Side-chain swaps in a nanobody against a DoxX family membrane protein

The target is a DoxX family membrane protein from Nocardia terpenica, possibly a single domain of it.

Target sequence: MAQRLFGLTLRLFGLGLAGTGAAHFLAPEPFDRLTAVAFPDETRRWTLSNGATELILGLAVASRRTRLVGLAGFLAYAAFLTQRLISTQNSQN

Starting nanobody, numbered sequentially along the chain: QVQLQESGGGLVQAGGSLRLSCAASGSTFGIILMGWYRQAPGKLRELVAAILIAGITYYADSVKGRFTISRDNAKNTVYLQMNSLKAEDTAVYYCNAYALRNFMVDEYWGQGTQVTVSS

Predicted structure:
């Protein structure tokens, strides 16, 4: 039971992440404002790049067969975003 | 590098149909999305339809129910079937593709194909 609920939770999280990623391509303008916080240069390109990455990782997490690779990739991506945000904030302040 | 070649544009009477094709060639690995934009004179380029690697499709409200995007995986080709065409669909239609490599998206565009809908 707990194992099944955990798998469902990860599937829903992965689908949500993929949906958010796809939204970057449908309506990039709102995402550009958020993206600029960490990526003030070439913001649109980074909005689309982050959207694409989220789409792929979200789909990987949603599938049981690729879930472990997807979660590892998500952690690596989160570390990349955190490093970039810290670096950008340091140069702006 | 990806090259996109559009075909299928032309002149058609209102209520008619056209089918646009966009063939992708070159380094097509990593393409995650292909789609169609259109631009009428004096207007901004707008997204018409798109298809993602998972087969998920999107349509602008103005074309929903009339246009269908599809993909032939064997040919790296996407199609836009345009039915019930209206004068306001007159524009240059551009195929585009996004490829994800090394956490970075590269964007590719075709040269455009003219679609003219006459009354």
């Amino acid at each position: 039971m707990a194992q099944r609920l955990f798998g469902l939770t990860l599937r829903l999280f992965g689908l949500g992440l993929a949906g958010t990623g796809a939204a970057h391509f449908l309506a990039p303008e709102p995402f550009d404002r958020l993206t600029a916080v960490a990526f003030p240069d070439e913001t649109r390109r980074w909005t689309l790049s982050n959207g694409a990455t989220e789409l792929i990782l979200g789909l990987a997490v949603a599938s049981r067969r690729t879930r472990l690779v997807g979660l590892a990739g998500f952690l690596a991506y989160a570390a990349f975003l955190t490093q970039r945000l810290i670096s950008t904030q340091n140069s702006q302040n | 590098q990806v090259q996109l070649q559009e075909s299928g544009g032309g002149l058609v009477q209102a209520g008619g149909s056209l089918r646009l094709s966009c063939a992708a060639s070159g380094s097509t690995f990593g393409i995650i999305l292909m789609g169609w934009y259109r631009q009428a004179p004096g207007k901004l380029r707008e997204l018409v339809a798109a298809i993602l690697i998972a087969g998920i499709t999107y349509y602008a409200d103005s074309v929903k129910g009339r246009f269908t995007i599809s993909r032939d995986n064997a040919k790296n080709t996407v199609y836009l079937q345009m039915n019930s065409l209206k004068a306001e669909d007159t524009a240059v239609y551009y195929c585009n593709a996004y490829a994800l490599r090394n956490f970075m998206v590269d964007e590719y565009w075709g040269q455009g194909t003219q679609v003219t809908v006459s009354s």

All structures, and all gains, losses and ties in binding, are computational predictions rather than measurements.

Round 1. The binder carrying Y98L, in CDR3, is predicted to underperform the running best, here the starting design. Binder Tyr98 rests against target Phe25, whereas the leucine variant has no reliable pose. The pairing of aromatic rings may offer a breadth of contact that leucine cannot supply. Tyr98 stays.

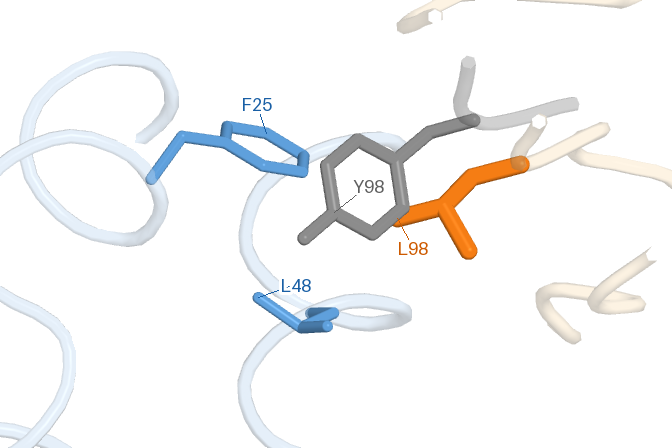
Y98L beside target Phe25 and Leu48, with the old side chain in gray, the new one in orange and target residues in blue. These views use one predicted model apiece and draw its polar contacts as dashes; a bond that most other predictions lack is treated as absent in the text.

Round 2. The I53W variant, altered in CDR2, is predicted to associate with the target about as readily as the running best. Binder Ile53 only grazes target Ile56, and tryptophan lies against it more fully. The added nonpolar contact brings no evident benefit, so Ile53 is kept.

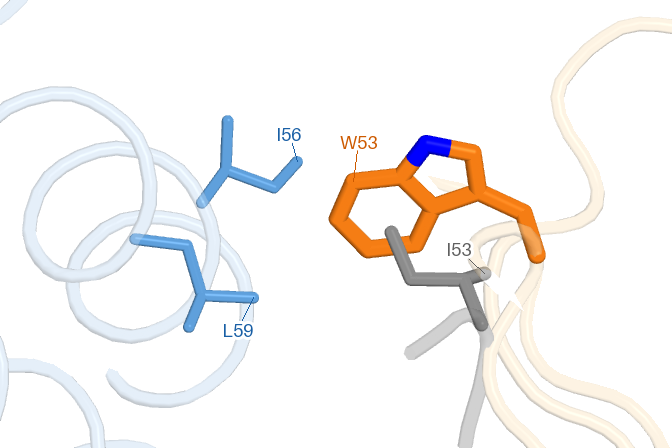
I53W with target Ile56 and Leu59.

Round 3. Against the running best, R101V in CDR3 likely wins on predicted binding. Neither arginine nor valine holds a steady contact here, but the pose shifts. Binder Met104 gains packing on target Ser49 and Asp106 on target Arg45, while binder Glu107 forms a salt bridge with target Arg44. Binder Ile32 and Leu100 leave target Ala52, and binder Leu52 leaves target Leu55. The effect appears indirect, perhaps arising from loop shape or from removing a positive charge from a loop that approaches target arginines. R101V is carried forward.

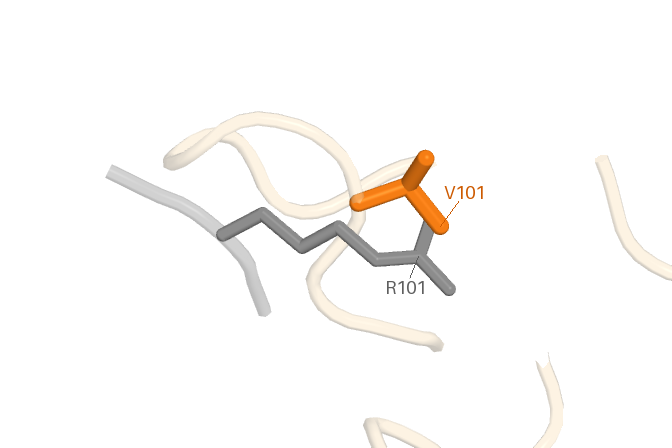
R101V, with the old binder superimposed on the new pose and no target residue near enough to draw.

Round 4. With I32W in CDR1, the binder is expected to bind less well than the running best. Binder Ile32 has no lasting contact in this pose, while tryptophan reaches target Phe25. Elsewhere, binder Asp106 loses its packing on target Arg45. The bulky indole may make its contact at the expense of the wider fit. Ile32 remains.

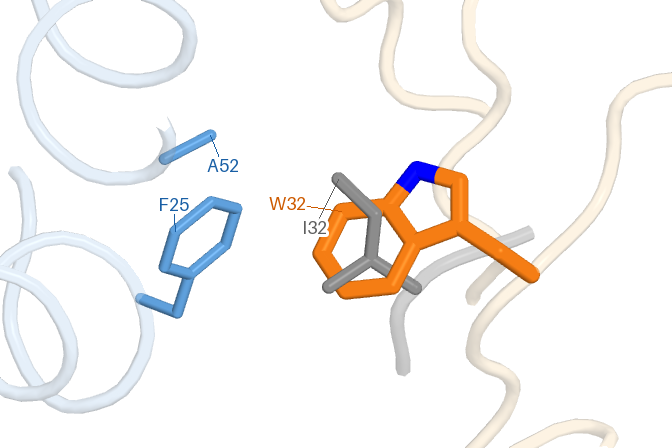
I32W alongside target Phe25 and Ala52.

Round 5. The L33Y variant, also in CDR1, is predicted to associate far more readily than the running best. Binder Leu33 merely brushes target Phe25, whereas tyrosine packs against it. Binder Ile32 now meets Phe25 as well, and binder Leu52 and Ile53 settle onto target Ala22 and Leu55, respectively. The longer, flat side chain plausibly fills space beside the target's ring and helps seat CDR1 and CDR2 together. L33Y joins the running best.

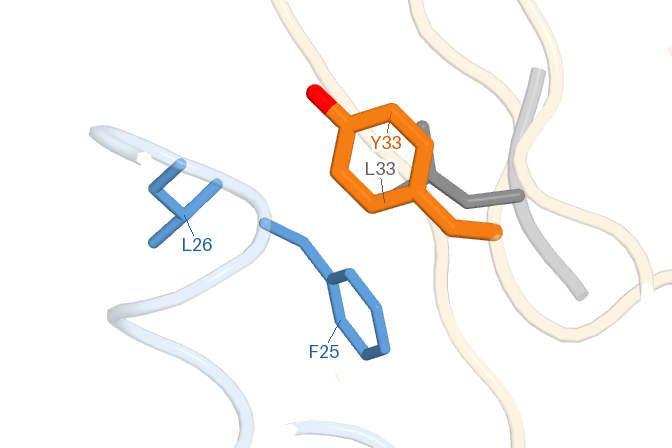
L33Y next to target Phe25 and Leu26.

Round 6. Against the running best, Y33R in CDR1 with E107K in CDR3 likely loses on predicted binding by a wide margin. Binder Tyr33 had packed on target Phe25, and binder Glu107 had paired with target Arg44; the variant yields no trustworthy pose. One swap puts charge at a nonpolar contact and the other could turn attraction into repulsion, but their shares cannot be separated. Neither is kept.

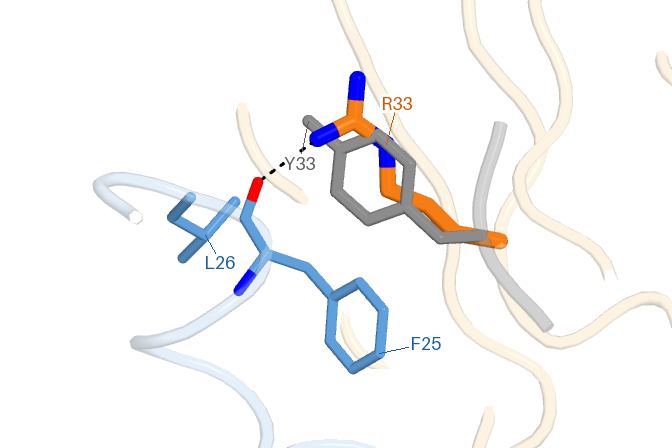
The Y33R swap with target Phe25 and Leu26.

Round 7. The binder carrying L100F, in CDR3, is predicted to roughly match the running best. Binder Leu100 has no steady partner, while phenylalanine reaches target Ala52, as binder Ile32 now also does. Alanine's small side chain presumably leaves room for a ring, but covering it yields no clear gain in this design. The running best is unchanged.

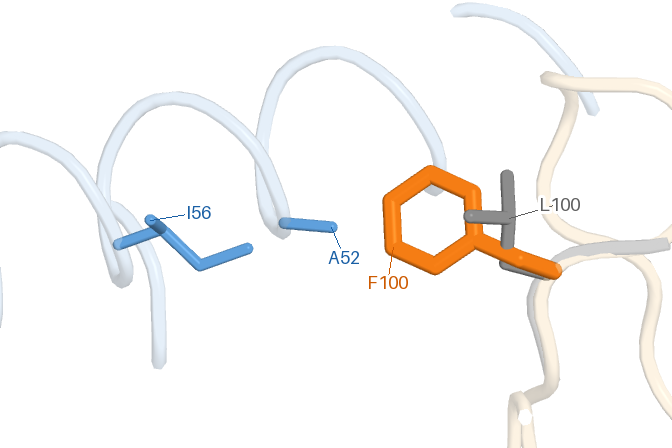
L100F near target Ala52 and Ile56.

Round 8. The variant combining I53F in CDR2 and Y98S in CDR3 is expected to associate less readily than the running best. Binder Ile53 spans target Leu55 and Leu59, but phenylalanine retains only Leu55. Binder Tyr98 spans target Phe25 and Leu48, but serine retains only Phe25. Binder Glu107 adds packing on target Arg44. Both swaps give up a leucine contact, so either could contribute, and both are dropped.

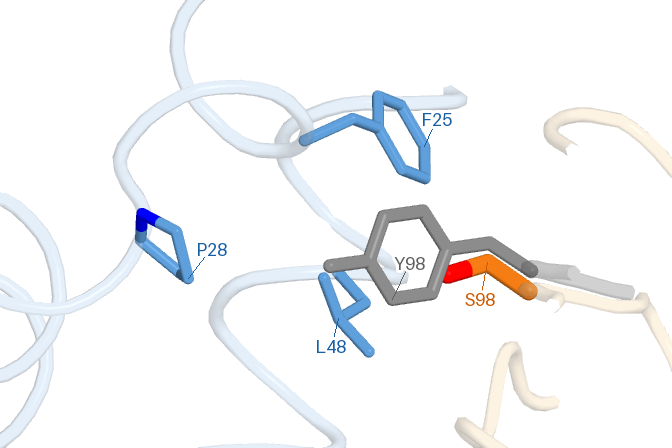
The Y98S swap with target Phe25, Pro28 and Leu48.

Round 9. Against the running best, I53Y in CDR2 likely loses on predicted binding. Binder Ile53 lies on target Leu55 and Leu59, while tyrosine finds no stable contact, and neighbouring binder Leu52 comes away from target Ala22. A compact, branched side chain seems to suit these leucines, and none of the aromatic replacements so far has helped. Ile53 stays.

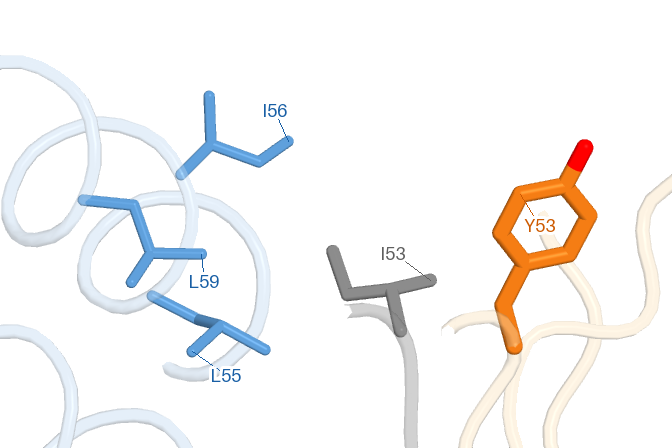
I53Y among target Leu55, Ile56 and Leu59.

Round 10. With I32V in CDR1, the binder is predicted to perform about as well as the running best. Binder Ile32 packs on target Phe25, whereas the shorter valine only skims Phe25, Ala52, Leu55 and Ile56. Binder Leu52 gains target Leu55, Leu100 gains target Ala52, and Val105 gains a backbone hydrogen bond to target Arg45. Binder Leu47, Met104 and Asp106 lose packing on target Leu26, Ser49 and Arg45, respectively. These exchanges may simply cancel, and Ile32 is retained.

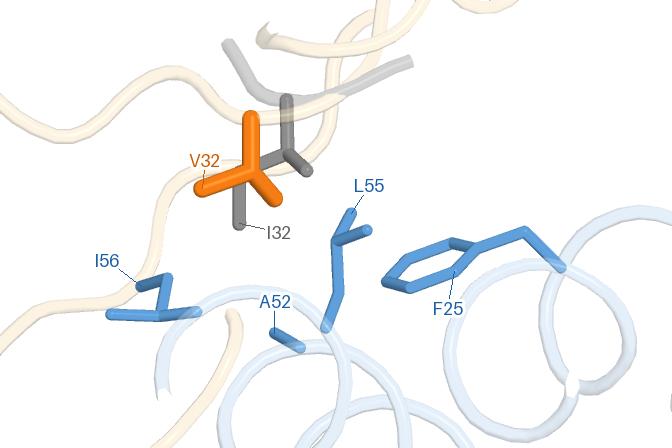
I32V with target Phe25, Ala52, Leu55 and Ile56.

Round 11. The variant with A99D and F103G, both in CDR3, is predicted to associate more readily than the running best. Binder position 99 has no steady contact before or after. Binder Phe103 has none either, and glycine lightly touches target Ser49 and Thr53. Binder Ile32 and Leu100 regain target Ala52, and binder Leu52 regains target Leu55. Binder Asp106 loses packing on target Arg45, and Glu107 its salt bridge to target Arg44. Glycine may let the loop sit closer, or aspartate may alter its shape and charge; neither swap is tested alone. Both are carried forward.

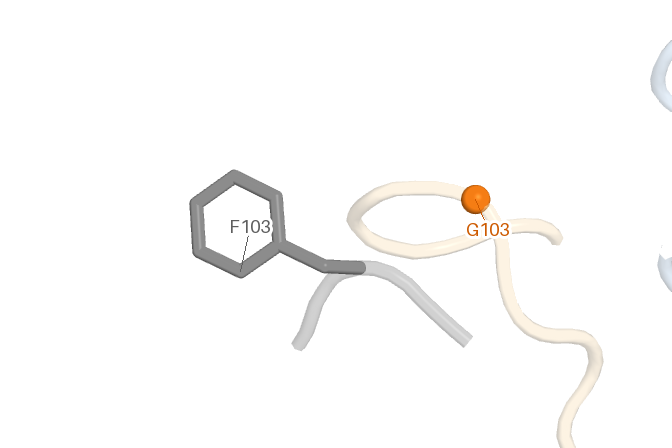
F103G, with the old binder overlaid on the new pose and no target residue close enough to show.

Round 12. Against the running best, V105M in CDR3 likely loses heavily on predicted binding. Binder Val105 packs on target Leu48 and Ser49 and makes backbone hydrogen bonds to target Arg45 and Ser49. Methionine keeps the packing and extends to target Ala52, but the bond to Arg45 disappears, as does binder Met104's packing on Ser49. Valine, short and branched close to the main chain, may hold this stretch in a shape that methionine does not. Val105 stays.

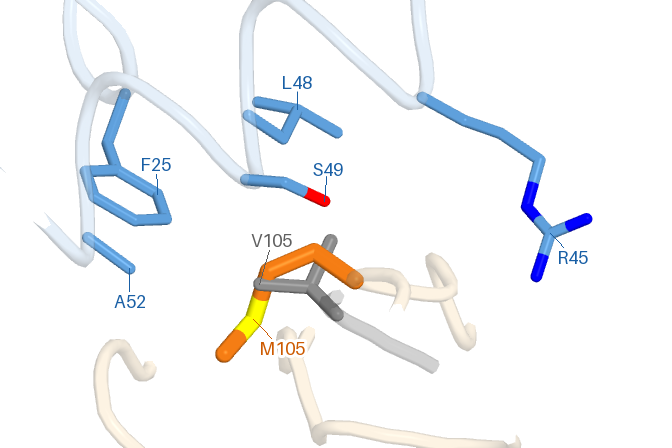
V105M amid target Phe25, Arg45, Leu48, Ser49 and Ala52.

Round 13. The binder carrying V105E is predicted to fall far short of the running best. In place of binder Val105's packing and backbone bonds around target Arg45, Leu48 and Ser49, no dependable pose emerges. Although target arginines are nearby, glutamate would probably bury charge against Leu48 while giving up valine's compact shape. The swap is discarded.

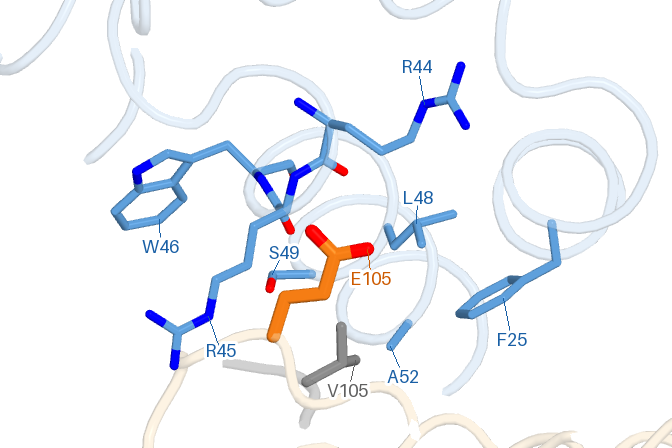
The V105E variant placed on the earlier design's pose, with target Phe25, Arg44, Arg45, Trp46, Leu48, Ser49 and Ala52.

Round 14. The variant pairing I53W in CDR2 with V105S in CDR3 is expected to associate far less readily than the running best. Binder Ile53 had covered target Leu55 and Leu59, and binder Val105 had gripped the stretch around target Ser49; the variant's placement is now uncertain. Serine's lack of nonpolar bulk is a plausible cause. Tryptophan was neutral in round 2, but in an earlier pose, so it may share the responsibility. Neither swap is kept.

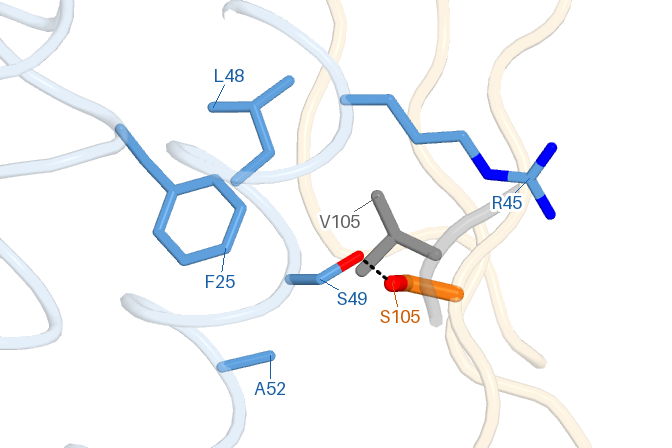
The V105S swap with target Phe25, Arg45, Leu48, Ser49 and Ala52.

Round 15. Against the running best, Y33F in CDR1 with V105L in CDR3 likely loses by a large margin on predicted binding. Binder Phe33 packs on target Phe25 as tyrosine did. Binder Leu105 preserves valine's packing and backbone bonds and also reaches Phe25, while binder Met104 loses target Ser49. These modest changes explain little of so large a drop, which could stem from the missing hydroxyl, leucine's different shape, or both. Tyr33 and Val105 remain.

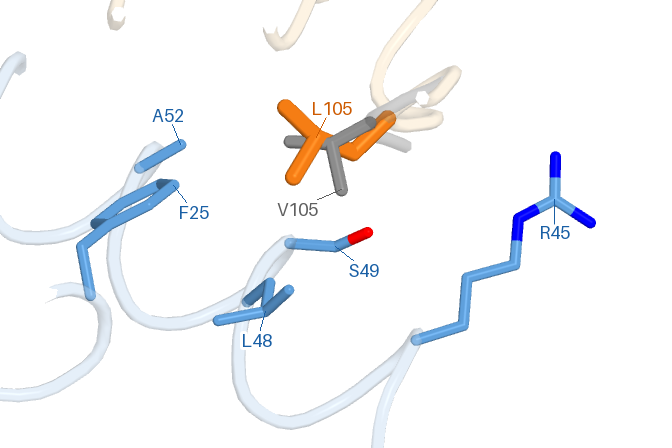
The V105L swap beside target Phe25, Arg45, Leu48, Ser49 and Ala52.

Round 16. With Y98N and G103S in CDR3, the binder is predicted to underperform the running best substantially. Binder Asn98 keeps tyrosine's contact with target Phe25 but not Leu48. Binder Ser103 grazes target Ser49, without glycine's light touch on Thr53. Binder Glu107 gains a salt bridge to target Arg44 and packing on Leu48, but binder Leu52, Ala54 and Leu100 part from target Leu55, Leu59 and Ala52, respectively. The new ion pair apparently cannot offset the lost nonpolar packing. Both swaps are dropped, their separate effects unresolved.

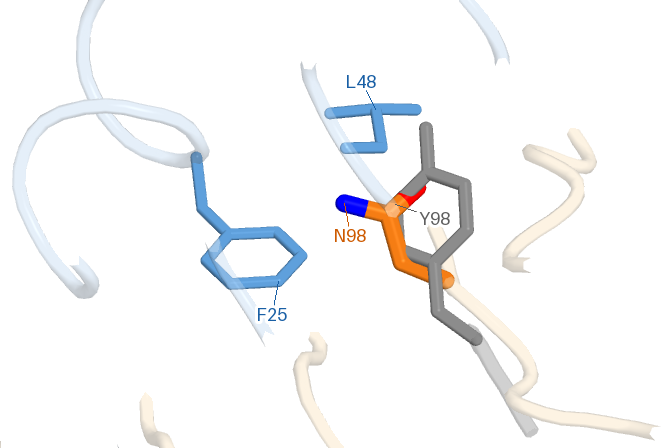
The Y98N swap with target Phe25 and Leu48.

Round 17. The variant with M34V in CDR1 and L100F in CDR3 is predicted to associate more readily than the running best. Binder residue 34 has no steady target contact in either form. Binder Leu100 meets only target Ala52, whereas phenylalanine spreads across Ala52, Thr53 and Ile56; binder Leu52 releases target Leu55. The wider coverage may help, but L100F alone was neutral in round 7, so the gain could depend on Val34 or on the intervening CDR3 swaps. Both are carried forward.

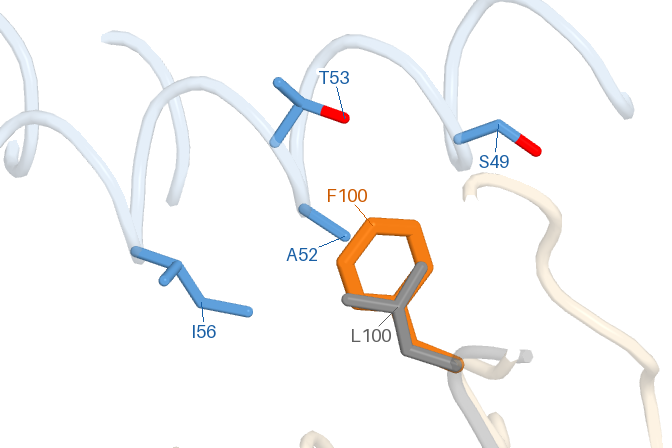
The L100F swap against target Ser49, Ala52, Thr53 and Ile56.

Round 18. Against the running best, Y33S in CDR1 with L52D in CDR2 likely loses heavily on predicted binding. Binder Ser33 still meets target Phe25, though without tyrosine's ring. Binder Leu52 packs on target Ala22 and Phe25, whereas aspartate only brushes Ala22 and Leu55. Binder Ile53 also loses target Leu55, and Val105 its backbone bond to target Arg45. Small polar or charged groups seem ill suited to this greasy patch, though neither swap is isolated. Neither is kept.

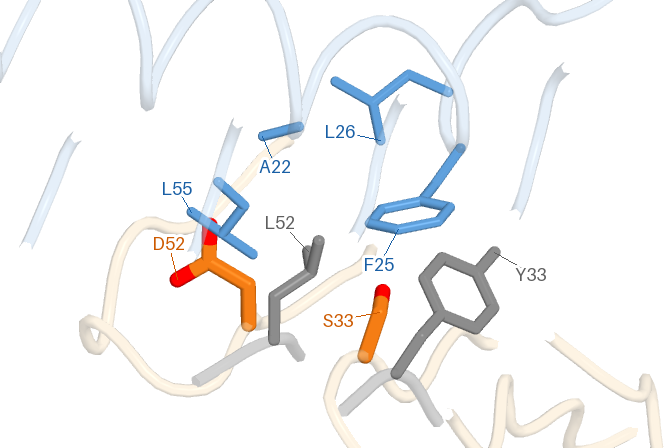
L52D and Y33S with target Ala22, Phe25, Leu26 and Leu55.

The overall best is the design from round 17, carrying L33Y, M34V, A99D, L100F, R101V and F103G. It is predicted to bind far better than the start, with a confidently modelled interface.

Final sequence: QVQLQESGGGLVQAGGSLRLSCAASGSTFGIIYVGWYRQAPGKLRELVAAILIAGITYYADSVKGRFTISRDNAKNTVYLQMNSLKAEDTAVYYCNAYDFVNGMVDEYWGQGTQVTVSS

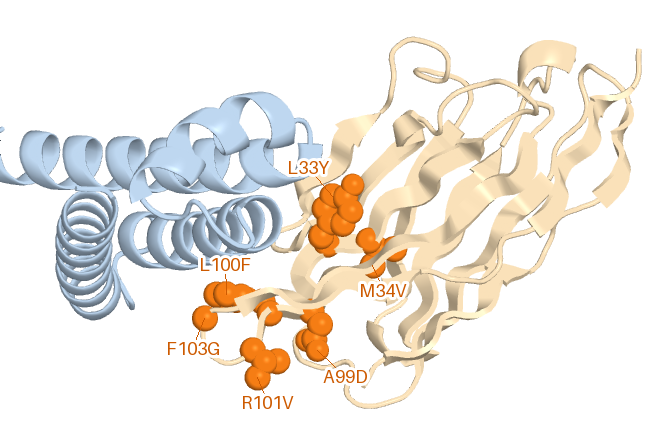
The whole final complex, with the target in pale blue, the binder in pale orange and side chains differing from the start as orange spheres.

The predictions favor close, mostly nonpolar coverage of this helical surface. Target Phe25 is the hub, met by binder Ile32, Tyr33, Leu52 and Tyr98. Tyrosine is preferred at 33, where it gives the clearest single-swap gain, and at 98, where it also reaches target Leu48. Moderate aliphatic side chains suit binder positions 32 and 53, with Ile53 lying on target Leu55 and Leu59. Binder Phe100 covers target Ala52, Thr53 and Ile56, although its benefit may depend on context. Untested supporting contacts place binder Leu47 and Tyr58 on target Leu26, binder Ile56 on target Ala22, and binder Ala54 on target Leu59.

In CDR3, the predictions strongly favor valine at binder position 105, packed on target Leu48 and Ser49 with backbone bonds to Arg45 and Ser49. It is flanked by Met104, on target Arg45, Trp46 and Ser49, and by Asp106, which forms a salt bridge with Arg45. Valine is preferred to arginine at binder position 101, while Asp99 with Gly103 is supported only as a pair. The predictions argue against replacing Val105, shrinking either tyrosine, placing tryptophan at 32 or an aromatic ring at 53, and bringing charge onto the nonpolar patch around target Phe25.